Substitutions in a nanobody against a Haloactinopolyspora alba glyoxalase-like protein

The starting design is a 114-residue nanobody (VHH) that rests on strands and loops of a glyoxalase-like domain-containing protein from Haloactinopolyspora alba, using all three CDRs and part of its framework. The structures here are modeled, and every effect on binding is a prediction drawn from them, with nothing measured.

Target sequence: MTVMPPVVEIAMACADAPSLAAFWTQALGYVDHSPTQGPGRGFAWLMDPNGVGPHLALIEVPEPKTAKNRMHLDLNVAGDGSPDEQWQRIRDEVDRLSAFGASVLAEFDHDHVTMADPEGNEFDVC

Starting design: QVQLQESGGGLVQAGGSLRLSCAASGSSEKLRAMGWYRQAPGKQREFVAISYLGLISYAGSVKGRFTISRDNAKNTVYLQMNSLEPEDTAVYYCNVRTLNDQYWGQGTQVTVSA

In silico complex, binder last:
Amino acid sequence: MTVMPPVVEIAMACADAPSLAAFWTQALGYVDHSPTQGPGRGFAWLMDPNGVGPHLALIEVPEPKTAKNRMHLDLNVAGDGSPDEQWQRIRDEVDRLSAFGASVLAEFDHDHVTMADPEGNEFDVC
Amino acid sequence: QVQLQESGGGLVQAGGSLRLSCAASGSSEKLRAMGWYRQAPGKQREFVAISYLGLISYAGSVKGRFTISRDNAKNTVYLQMNSLEPEDTAVYYCNVRTLNDQYWGQGTQVTVSA
């Protein structure tokens, strides 16, 4: 292999960076390293405390979401085991994320669940 | 190590304008974000404006009055502050971010008299 992969950071435009940061820190198990905290900030910077996953930058923009996102995150939580064990871990995660403000958009039995974050950004739990 | 030098602060009457500058030096890394924060006496440091790879965001209290801009060749970020109000009185800090780290300037005082 002759190509060195670049380090990736993900940027997500949003309407309310504090609220979306609160959700994604719980969803990813990330730490909020934003320069300031609290309401009224227009930017959040979330980091994997283990240094493995890409940073997530949230930046407030005036434009609203008007259509399905053409990119979304897949949260891999199923792990190893039987299909029923995998499905139980997926369902458990869906319940946890719903408590933090996500909603279920579609359920695909024993495969994955598509959810929306608090601002309607689609993601999968799989 | 990134070093930051803010300038452009001072005393101005309400309705006036100031332009802040922050020059970054000593970094071989790309500066991904450059932004402005402020702290009034007895208050927490608060967000003012940020430029992140071409995306710009402002605090609601400064929208329409403040404009952030960058000269990337000079690793310098600016804040044009128009229609200043006494509530804008604060020490203004520059913050810059590389991929994994962030750095703060030492601050420049802006004082807006009634």
């Amino acid at each position: 292999m002759t190509v060195m992969p670049p380090v990736v950071e993900i940027a997500m435009a949003c309407a309310d960076a504090p609220s979306l940061a609160a959700f994604w820190t719980q969803a990813l198990g990330y730490v909020d390293h934003s320069p300031t905290q609290g309401p009224g900030r227009g930017f959040a910077w979330l980091m994997d405390p283990n240094g493995v996953g890409p940073h997530l930058a949230l930046i407030e923009v005036p434009e609203p979401k008007t259509a399905k996102n053409r990119m979304h995150l897949d949260l891999n939580v199923a792990g190893d085991g039987s299909p029923d064990e995998q499905w139980q871990r997926i369902r458990d995660e869906v319940d946890r994320l719903s408590a933090f403000g996500a909603s279920v958009l579609a359920e695909f039995d024993h495969d994955h669940v598509t959810m929306a974050d608090p601002e309607g950004n689609e993601f999968d739990v799989c | 190590q990134v070093q930051l030098q803010e300038s452009g602060g001072g005393l101005v009457q309400a309705g006036g304008s100031l332009r802040l500058s922050c020059a970054a030096s000593g970094s071989s890394e790309k500066l991904r974000a450059m932004g402005w924060y402020r702290q009034a006496p007895g208050k927490q440091r608060e967000f003012v404006a940020i430029s992140y790879l071409g995306l710009i965001s402002y605090a609601g209290s400064v929208k329409g009055r403040f404009t952030i801009s960058r000269d990337n060749a000079k690793n310098t970020v600016y804040l044009q502050m128009n229609s200043l109000e006494p509530e804008d009185t604060a020490v203004y800090y520059c913050n810059v971010r590389t991929l994994n780290d962030q750095y703060w300037g030492q601050g420049t005082q802006v004082t807006v008299s009634a």

Numbering is sequential along each chain and follows no antibody scheme. The binder's R32 (CDR1) and R97 (CDR3) form salt bridges with target E9. In CDR2, I50, Y52 and L55 cover a hydrophobic patch made of target A11, F43, A57 and I59, while S57 hydrogen-bonds to the target backbone at G42 and E60. The framework meets target P35, T36, R41 and G42, and CDR3 reaches target V7, H33, P35, W45 and H55. Each mutant is built on the current lead, the best design so far, and compared with it. All substitutions are in the binder.

The first mutant is Q102→Y in CDR3, where the glutamine hydrogen-bonds to the backbone of target H33 and packs on P35. Our model suggests that it enhances recognition of the target. The tyrosine gives up that bond and lies against both H33 and P35, probably a better fit because a flat ring stacks well on histidine and proline. Binder R97 now hydrogen-bonds to H33. This mutant becomes the current lead.

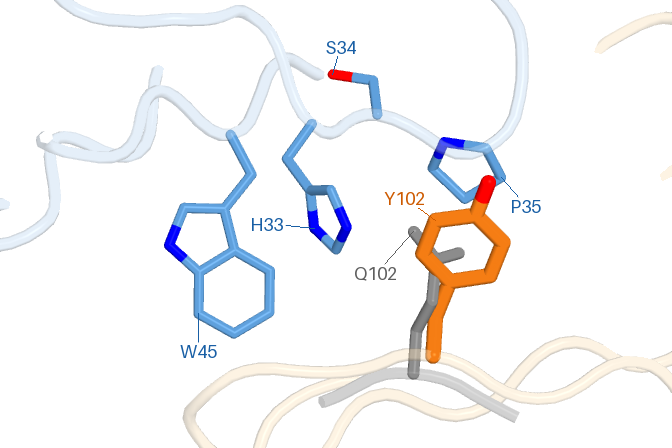
Q102→Y beside target H33, S34, P35 and W45, with the old side chain in gray, the new one in orange and the target in blue. These views use one predicted model apiece and draw its polar contacts as dashes; some don't hold up in repeat predictions, and the text doesn't count them.

L55→M changes a CDR2 leucine that rests on target I59. With it, the binder is predicted to grip about as tightly as the current lead does. Methionine makes the same contact, so either nonpolar chain seems adequate. Leucine stays.

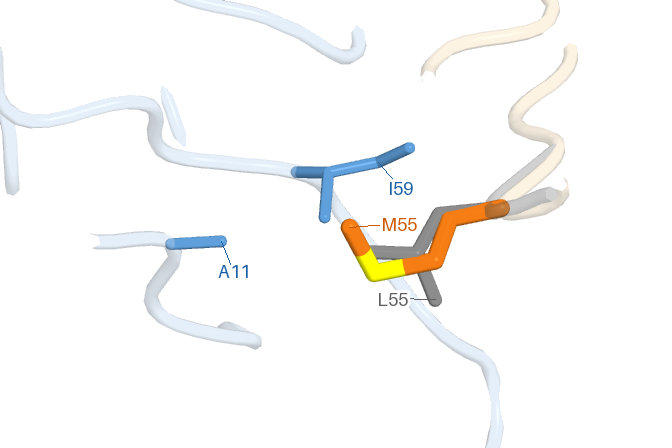
L55→M with target A11 and I59.

R32→G + T98→D + Y102→F replaces the arginine paired with target E9, a CDR3 threonine that grazes W45, and the ring on H33 and P35. Predicted binding versus the current lead: weaker. F102 keeps the ring contacts, but neither G32 nor D98 holds on to the target. Losing a salt bridge while adding negative charge may be the cost, though the substitutions cannot be judged separately.

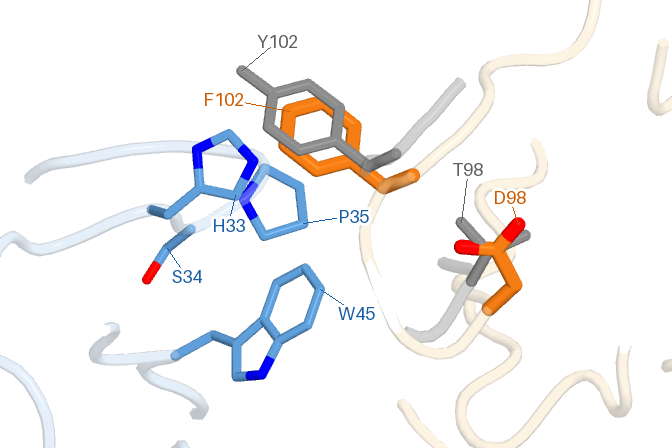
Y102→F and T98→D with target H33, P35 and W45.

R32→Y + Y52→F + N95→M alters both the salt bridge and the tyrosine hydrogen bond to target E9, plus a CDR3 asparagine on P35. Our model suggests that recognition is essentially unaffected. Y32 makes no lasting contact, F52 adds target A11 and I59 to its F43 and A57 packing, and M95 stays on P35. Binder R97 pairs with E9, which, along with the wider packing, may offset the losses. The lead is unchanged.

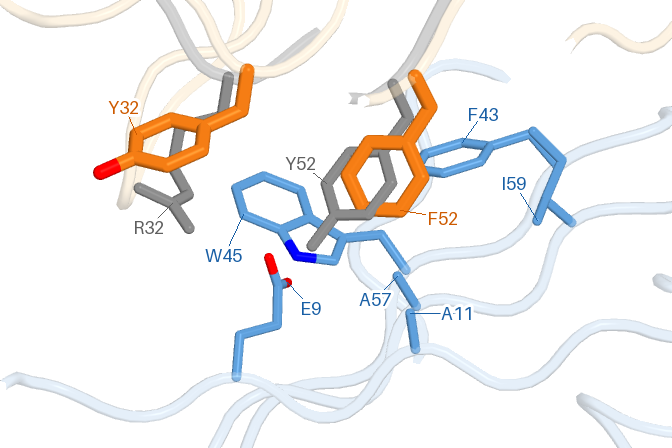
Y52→F and R32→Y with target E9, A11, F43, A57 and I59.

T98→V swaps a hydroxyl for a methyl on a residue that only brushes target W45. The binder is then expected to grip more loosely than the current lead does. Valine is just as peripheral, but binder R97 loses its hydrogen bonds to H33 and R32 no longer packs on E9. The effect is probably indirect, through the shape of CDR3.

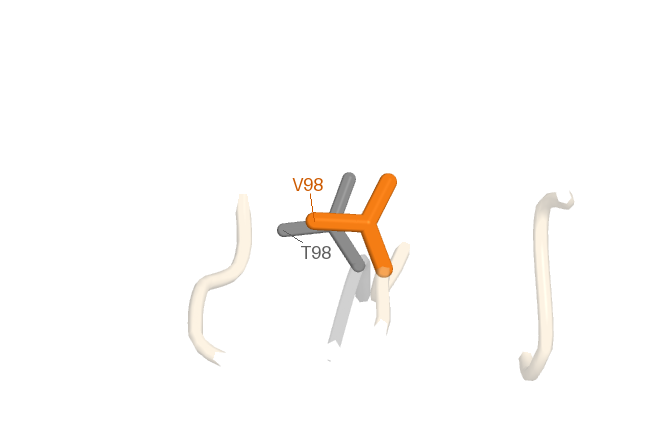
T98→V, with no target residue near enough to draw.

Y52→H + L99→V + Y102→H changes the tyrosine on target E9, F43 and A57, the CDR3 leucine on V7 and E9, and the tyrosine on H33 and P35. Computed binding against the current lead: far weaker. The mutant has no reliable placement on the target, so its contacts cannot be read. Shrinking all these packing residues at once may remove too much nonpolar surface.

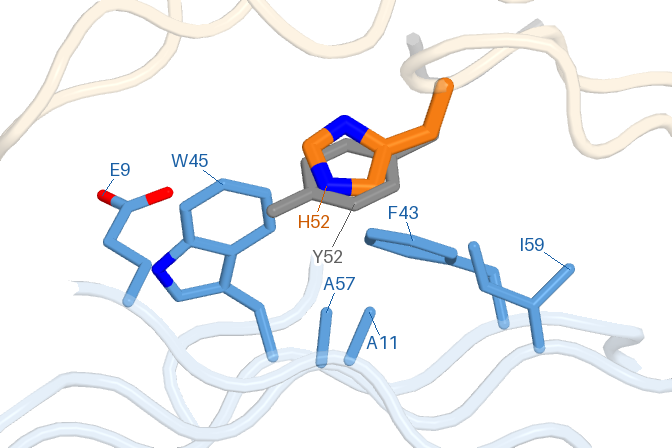
Y52→H with target E9, F43, A57 and I59.

L55→I + T98→D + Y102→Q alters the leucine on target I59 and the threonine near W45, and reverts the tyrosine on H33 and P35. Our model suggests that this hinders recognition. I55 and D98 touch what their predecessors did, while Q102 bonds to the H33 backbone without the ring's packing. That fits the earlier preference for tyrosine, although the other substitutions may contribute.

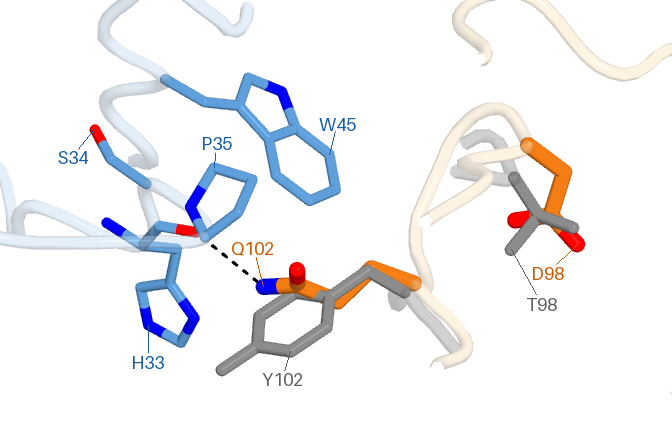
Y102→Q and T98→D with target H33, P35 and W45.

R97→F removes an arginine that, in the current lead, hydrogen-bonds to the side chain and backbone of target H33 and packs on W45. The predicted grip is about as tight as the lead's. Phenylalanine settles against target P35, F43 and W45, and binder Y102 extends to S34 and W45. Nonpolar packing can apparently stand in for the hydrogen bonds, but the substitution is not carried forward.

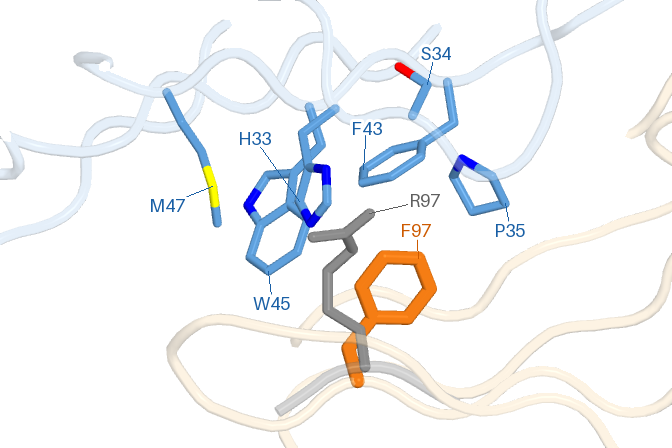
R97→F with target H33, P35, F43 and W45.

Y52→D replaces the ring that packs on target F43 and A57 and hydrogen-bonds to E9. Modeled binding versus the current lead: far weaker. Aspartate loses the packing and brings its negative charge close to E9, so repulsion probably compounds the uncovering of the hydrophobic patch.

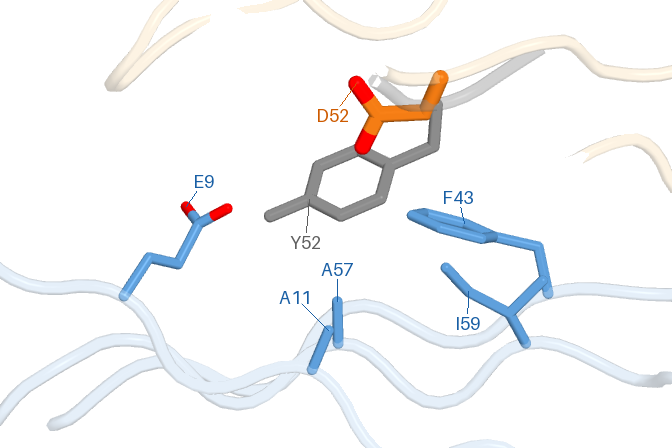
Y52→D with target E9, F43 and A57.

I50→M + L55→V + Y102→K changes the residues on target F43, on I59, and on H33 and P35, respectively. Our model suggests that this severely hinders recognition. M50 and V55 keep their partners. K102 touches H33 and bonds to the backbone of H33 and S34, but leaves P35. The missing ring is a plausible cause, though no substitution is isolated here.

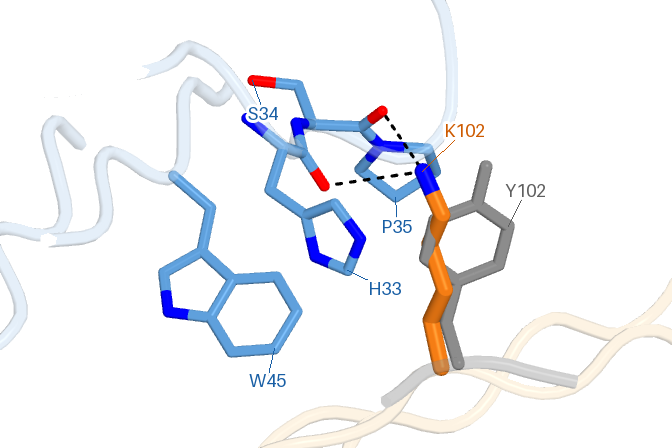
Y102→K with target H33, S34 and P35.

Y52→K puts a positive charge in place of the tyrosine on target E9, F43 and A57. The binder is expected to hold the target more loosely than the current lead does. Lysine forms a salt bridge with E9 and still lies on F43 and A57, but binder R32 loses its own bridge. The new charge seems merely to displace an existing one, and a thin chain probably covers the patch less well than a ring.

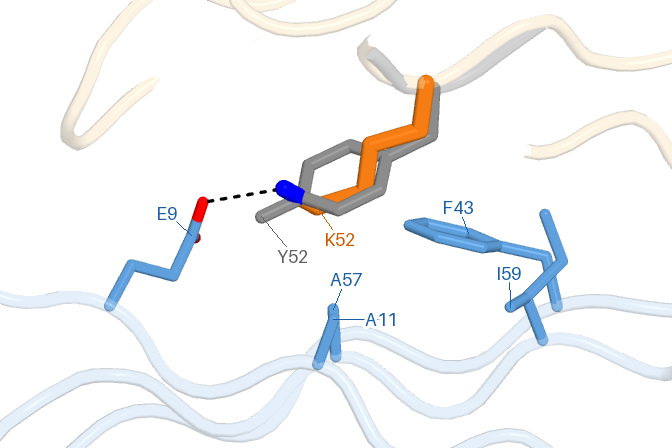
Y52→K with target E9, F43 and A57.

Y52→P substitutes proline for the same tyrosine on target E9, F43 and A57. Predicted binding relative to the current lead: far weaker. Proline reaches only target I59 and may also strain the CDR2 backbone. Like aspartate, it abandons F43 and A57, which lysine still covers at a smaller cost, suggesting that this packing is central to the position.

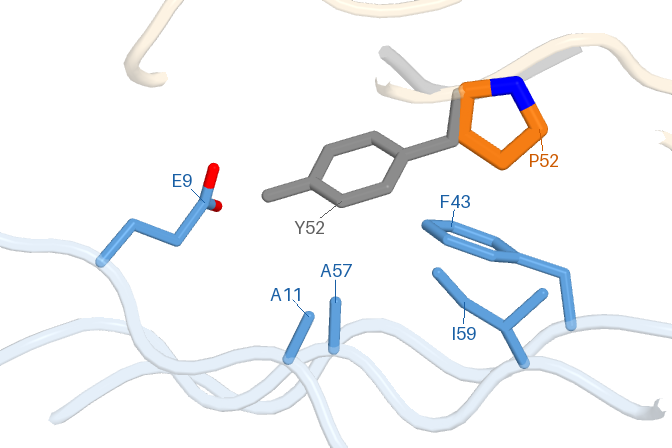
Y52→P with target E9, F43, A57 and I59.

N95→I changes the asparagine resting on target P35. Our model suggests that it impairs recognition. Isoleucine keeps that contact, but binder Y52 shifts off F43 toward A11 and I59. Since the mutant carrying unbranched M95 holds level, branching near the backbone may be the trouble, more than hydrophobicity.

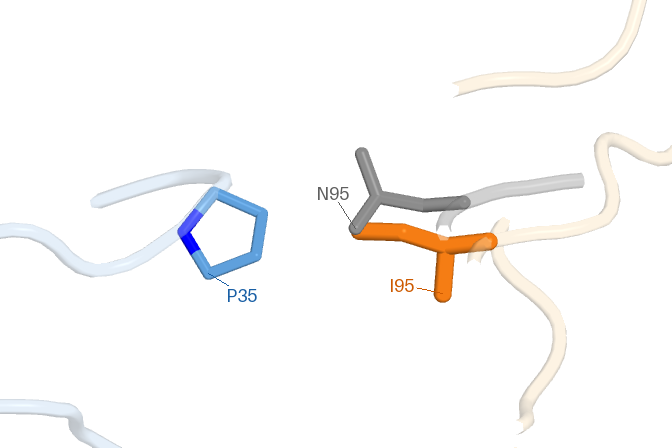
N95→I with target P35.

N100→D adds a charge to the CDR3 residue that hydrogen-bonds to target H55. The binder is then predicted to grip about as tightly as the current lead does. Aspartate preserves the bond, and its charge appears to add nothing. Asparagine stays.

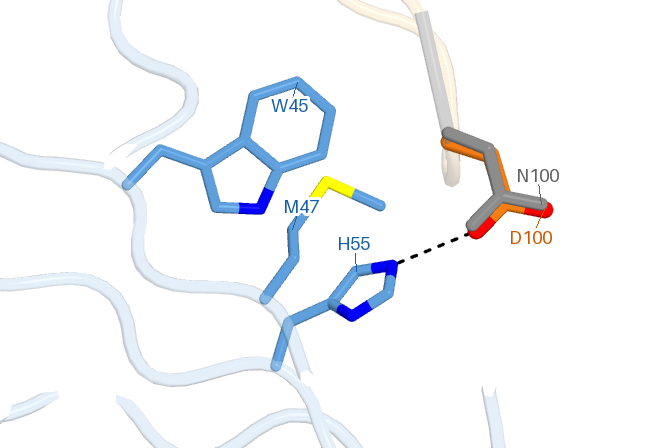
N100→D with target W45, M47 and H55.

I50→L moves the branch point of a side chain that packs on target F43. Computed binding versus the current lead: weaker. Leucine still touches F43, and framework Y37 and F47 now do too, but binder Y52 loses hold of it. Shape seems to matter here, with leucine disturbing how its neighbors meet the target ring.

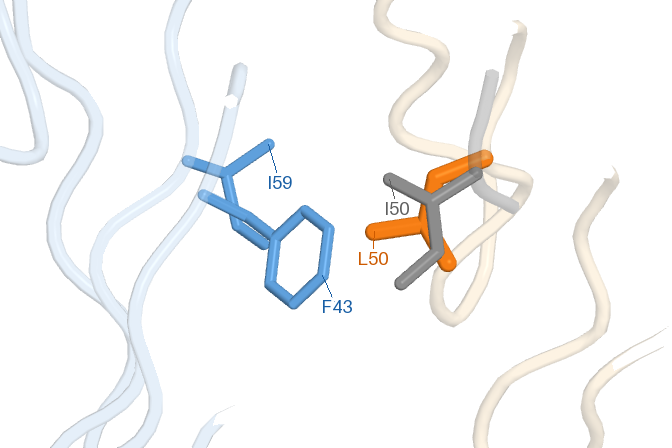
I50→L with target F43 and I59.

R97→M replaces the arginine that bonds to target H33 and lies on W45. Our model suggests that it enhances recognition. Methionine drops the hydrogen bonds and packs on F43 and W45, while binder Y52 gains I59 and Y102 gains S34. Because phenylalanine only breaks even here, a flexible nonpolar chain probably fits these aromatic residues better than a rigid ring. This mutant becomes the current lead.

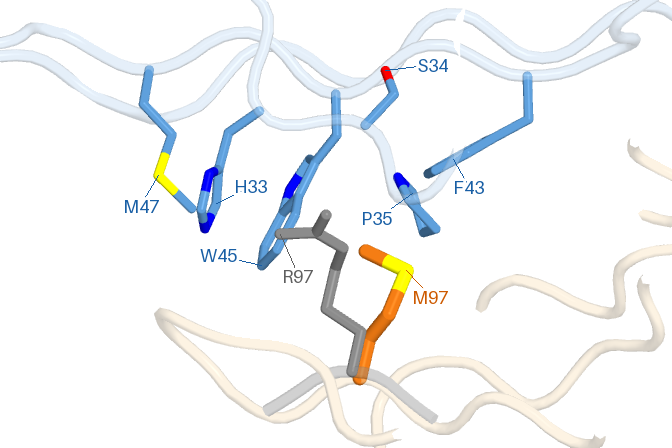
R97→M with target H33, F43 and W45.

T98→V, at the threonine skimming target W45, is now made next to M97. The expected grip is about the same as the current lead's. Valine still hardly meets W45, and binder L99 loses its contact with E9. The earlier penalty may have depended on having arginine at 97. Threonine stays.

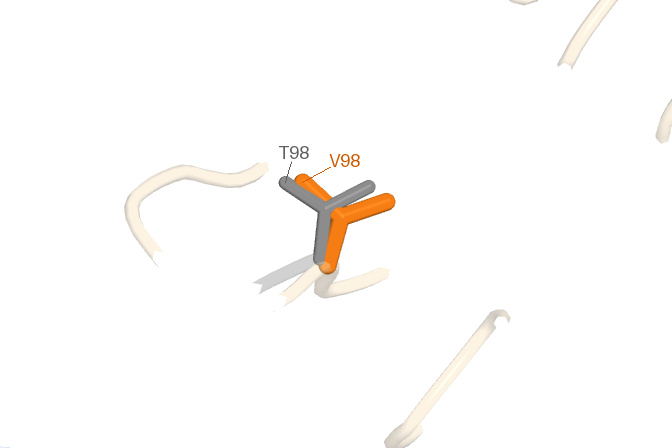
T98→V in the M97 background, with no target residue within drawing range.

R32→K + L55→M + T98→V changes the arginine paired with target E9, the leucine on I59 and the threonine beside W45. Predicted binding versus the current lead: stronger. Each new residue keeps its predecessor's contacts. Binder D101 gains a hydrogen bond to target H33, while Y52 loses its bond to E9. Neither M55 nor V98 helps alone and K32 is never tested alone, so the gain belongs to the combination, which becomes the current lead.

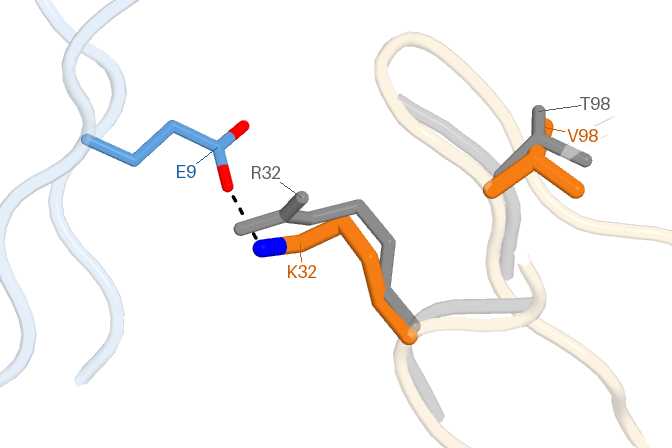
R32→K and T98→V with target E9.

This last mutant is the best overall. It carries R32→K + L55→M + R97→M + T98→V + Q102→Y, has a confidently modeled interface, and is predicted to bind far better than the starting design.

Final design: QVQLQESGGGLVQAGGSLRLSCAASGSSEKLKAMGWYRQAPGKQREFVAISYLGMISYAGSVKGRFTISRDNAKNTVYLQMNSLEPEDTAVYYCNVMVLNDYYWGQGTQVTVSA

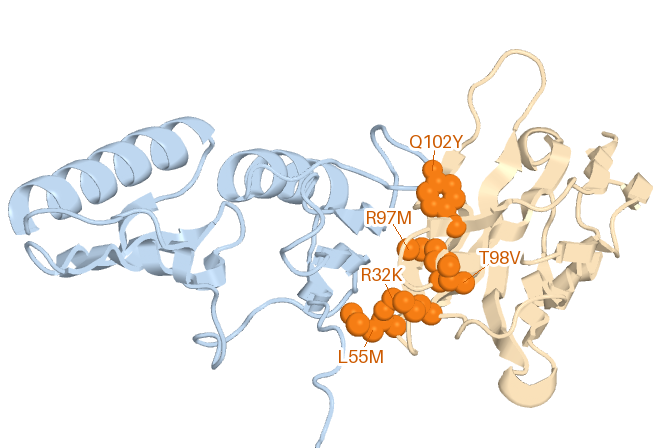
The final complex, with the target in pale blue, the binder in pale orange and the side chains that differ from the start as orange spheres.

Against this target, the predictions favor well-fitted nonpolar packing with a positive charge beside E9. They favor an aromatic ring at binder 52 over target F43, A57 and I59, where the hydroxyl appears dispensable, with isoleucine at 50 on F43 and leucine or methionine at 55 on I59. In CDR3 they favor methionine at 97 against target F43 and W45, and tyrosine at 102 along H33 to P35. Lysine or arginine at 32 supplies the salt bridge to target E9, and asparagine or aspartate at 100 the hydrogen bond to H55. The framework contacts and the backbone bonds from binder S57 persist throughout the leads, but those residues are never varied.

The predictions disfavor aspartate or proline at 52 most sharply, and also lysine there, leucine at 50, isoleucine at 95 and glutamine at 102. Even a peripheral residue such as 98 is best checked in each new background.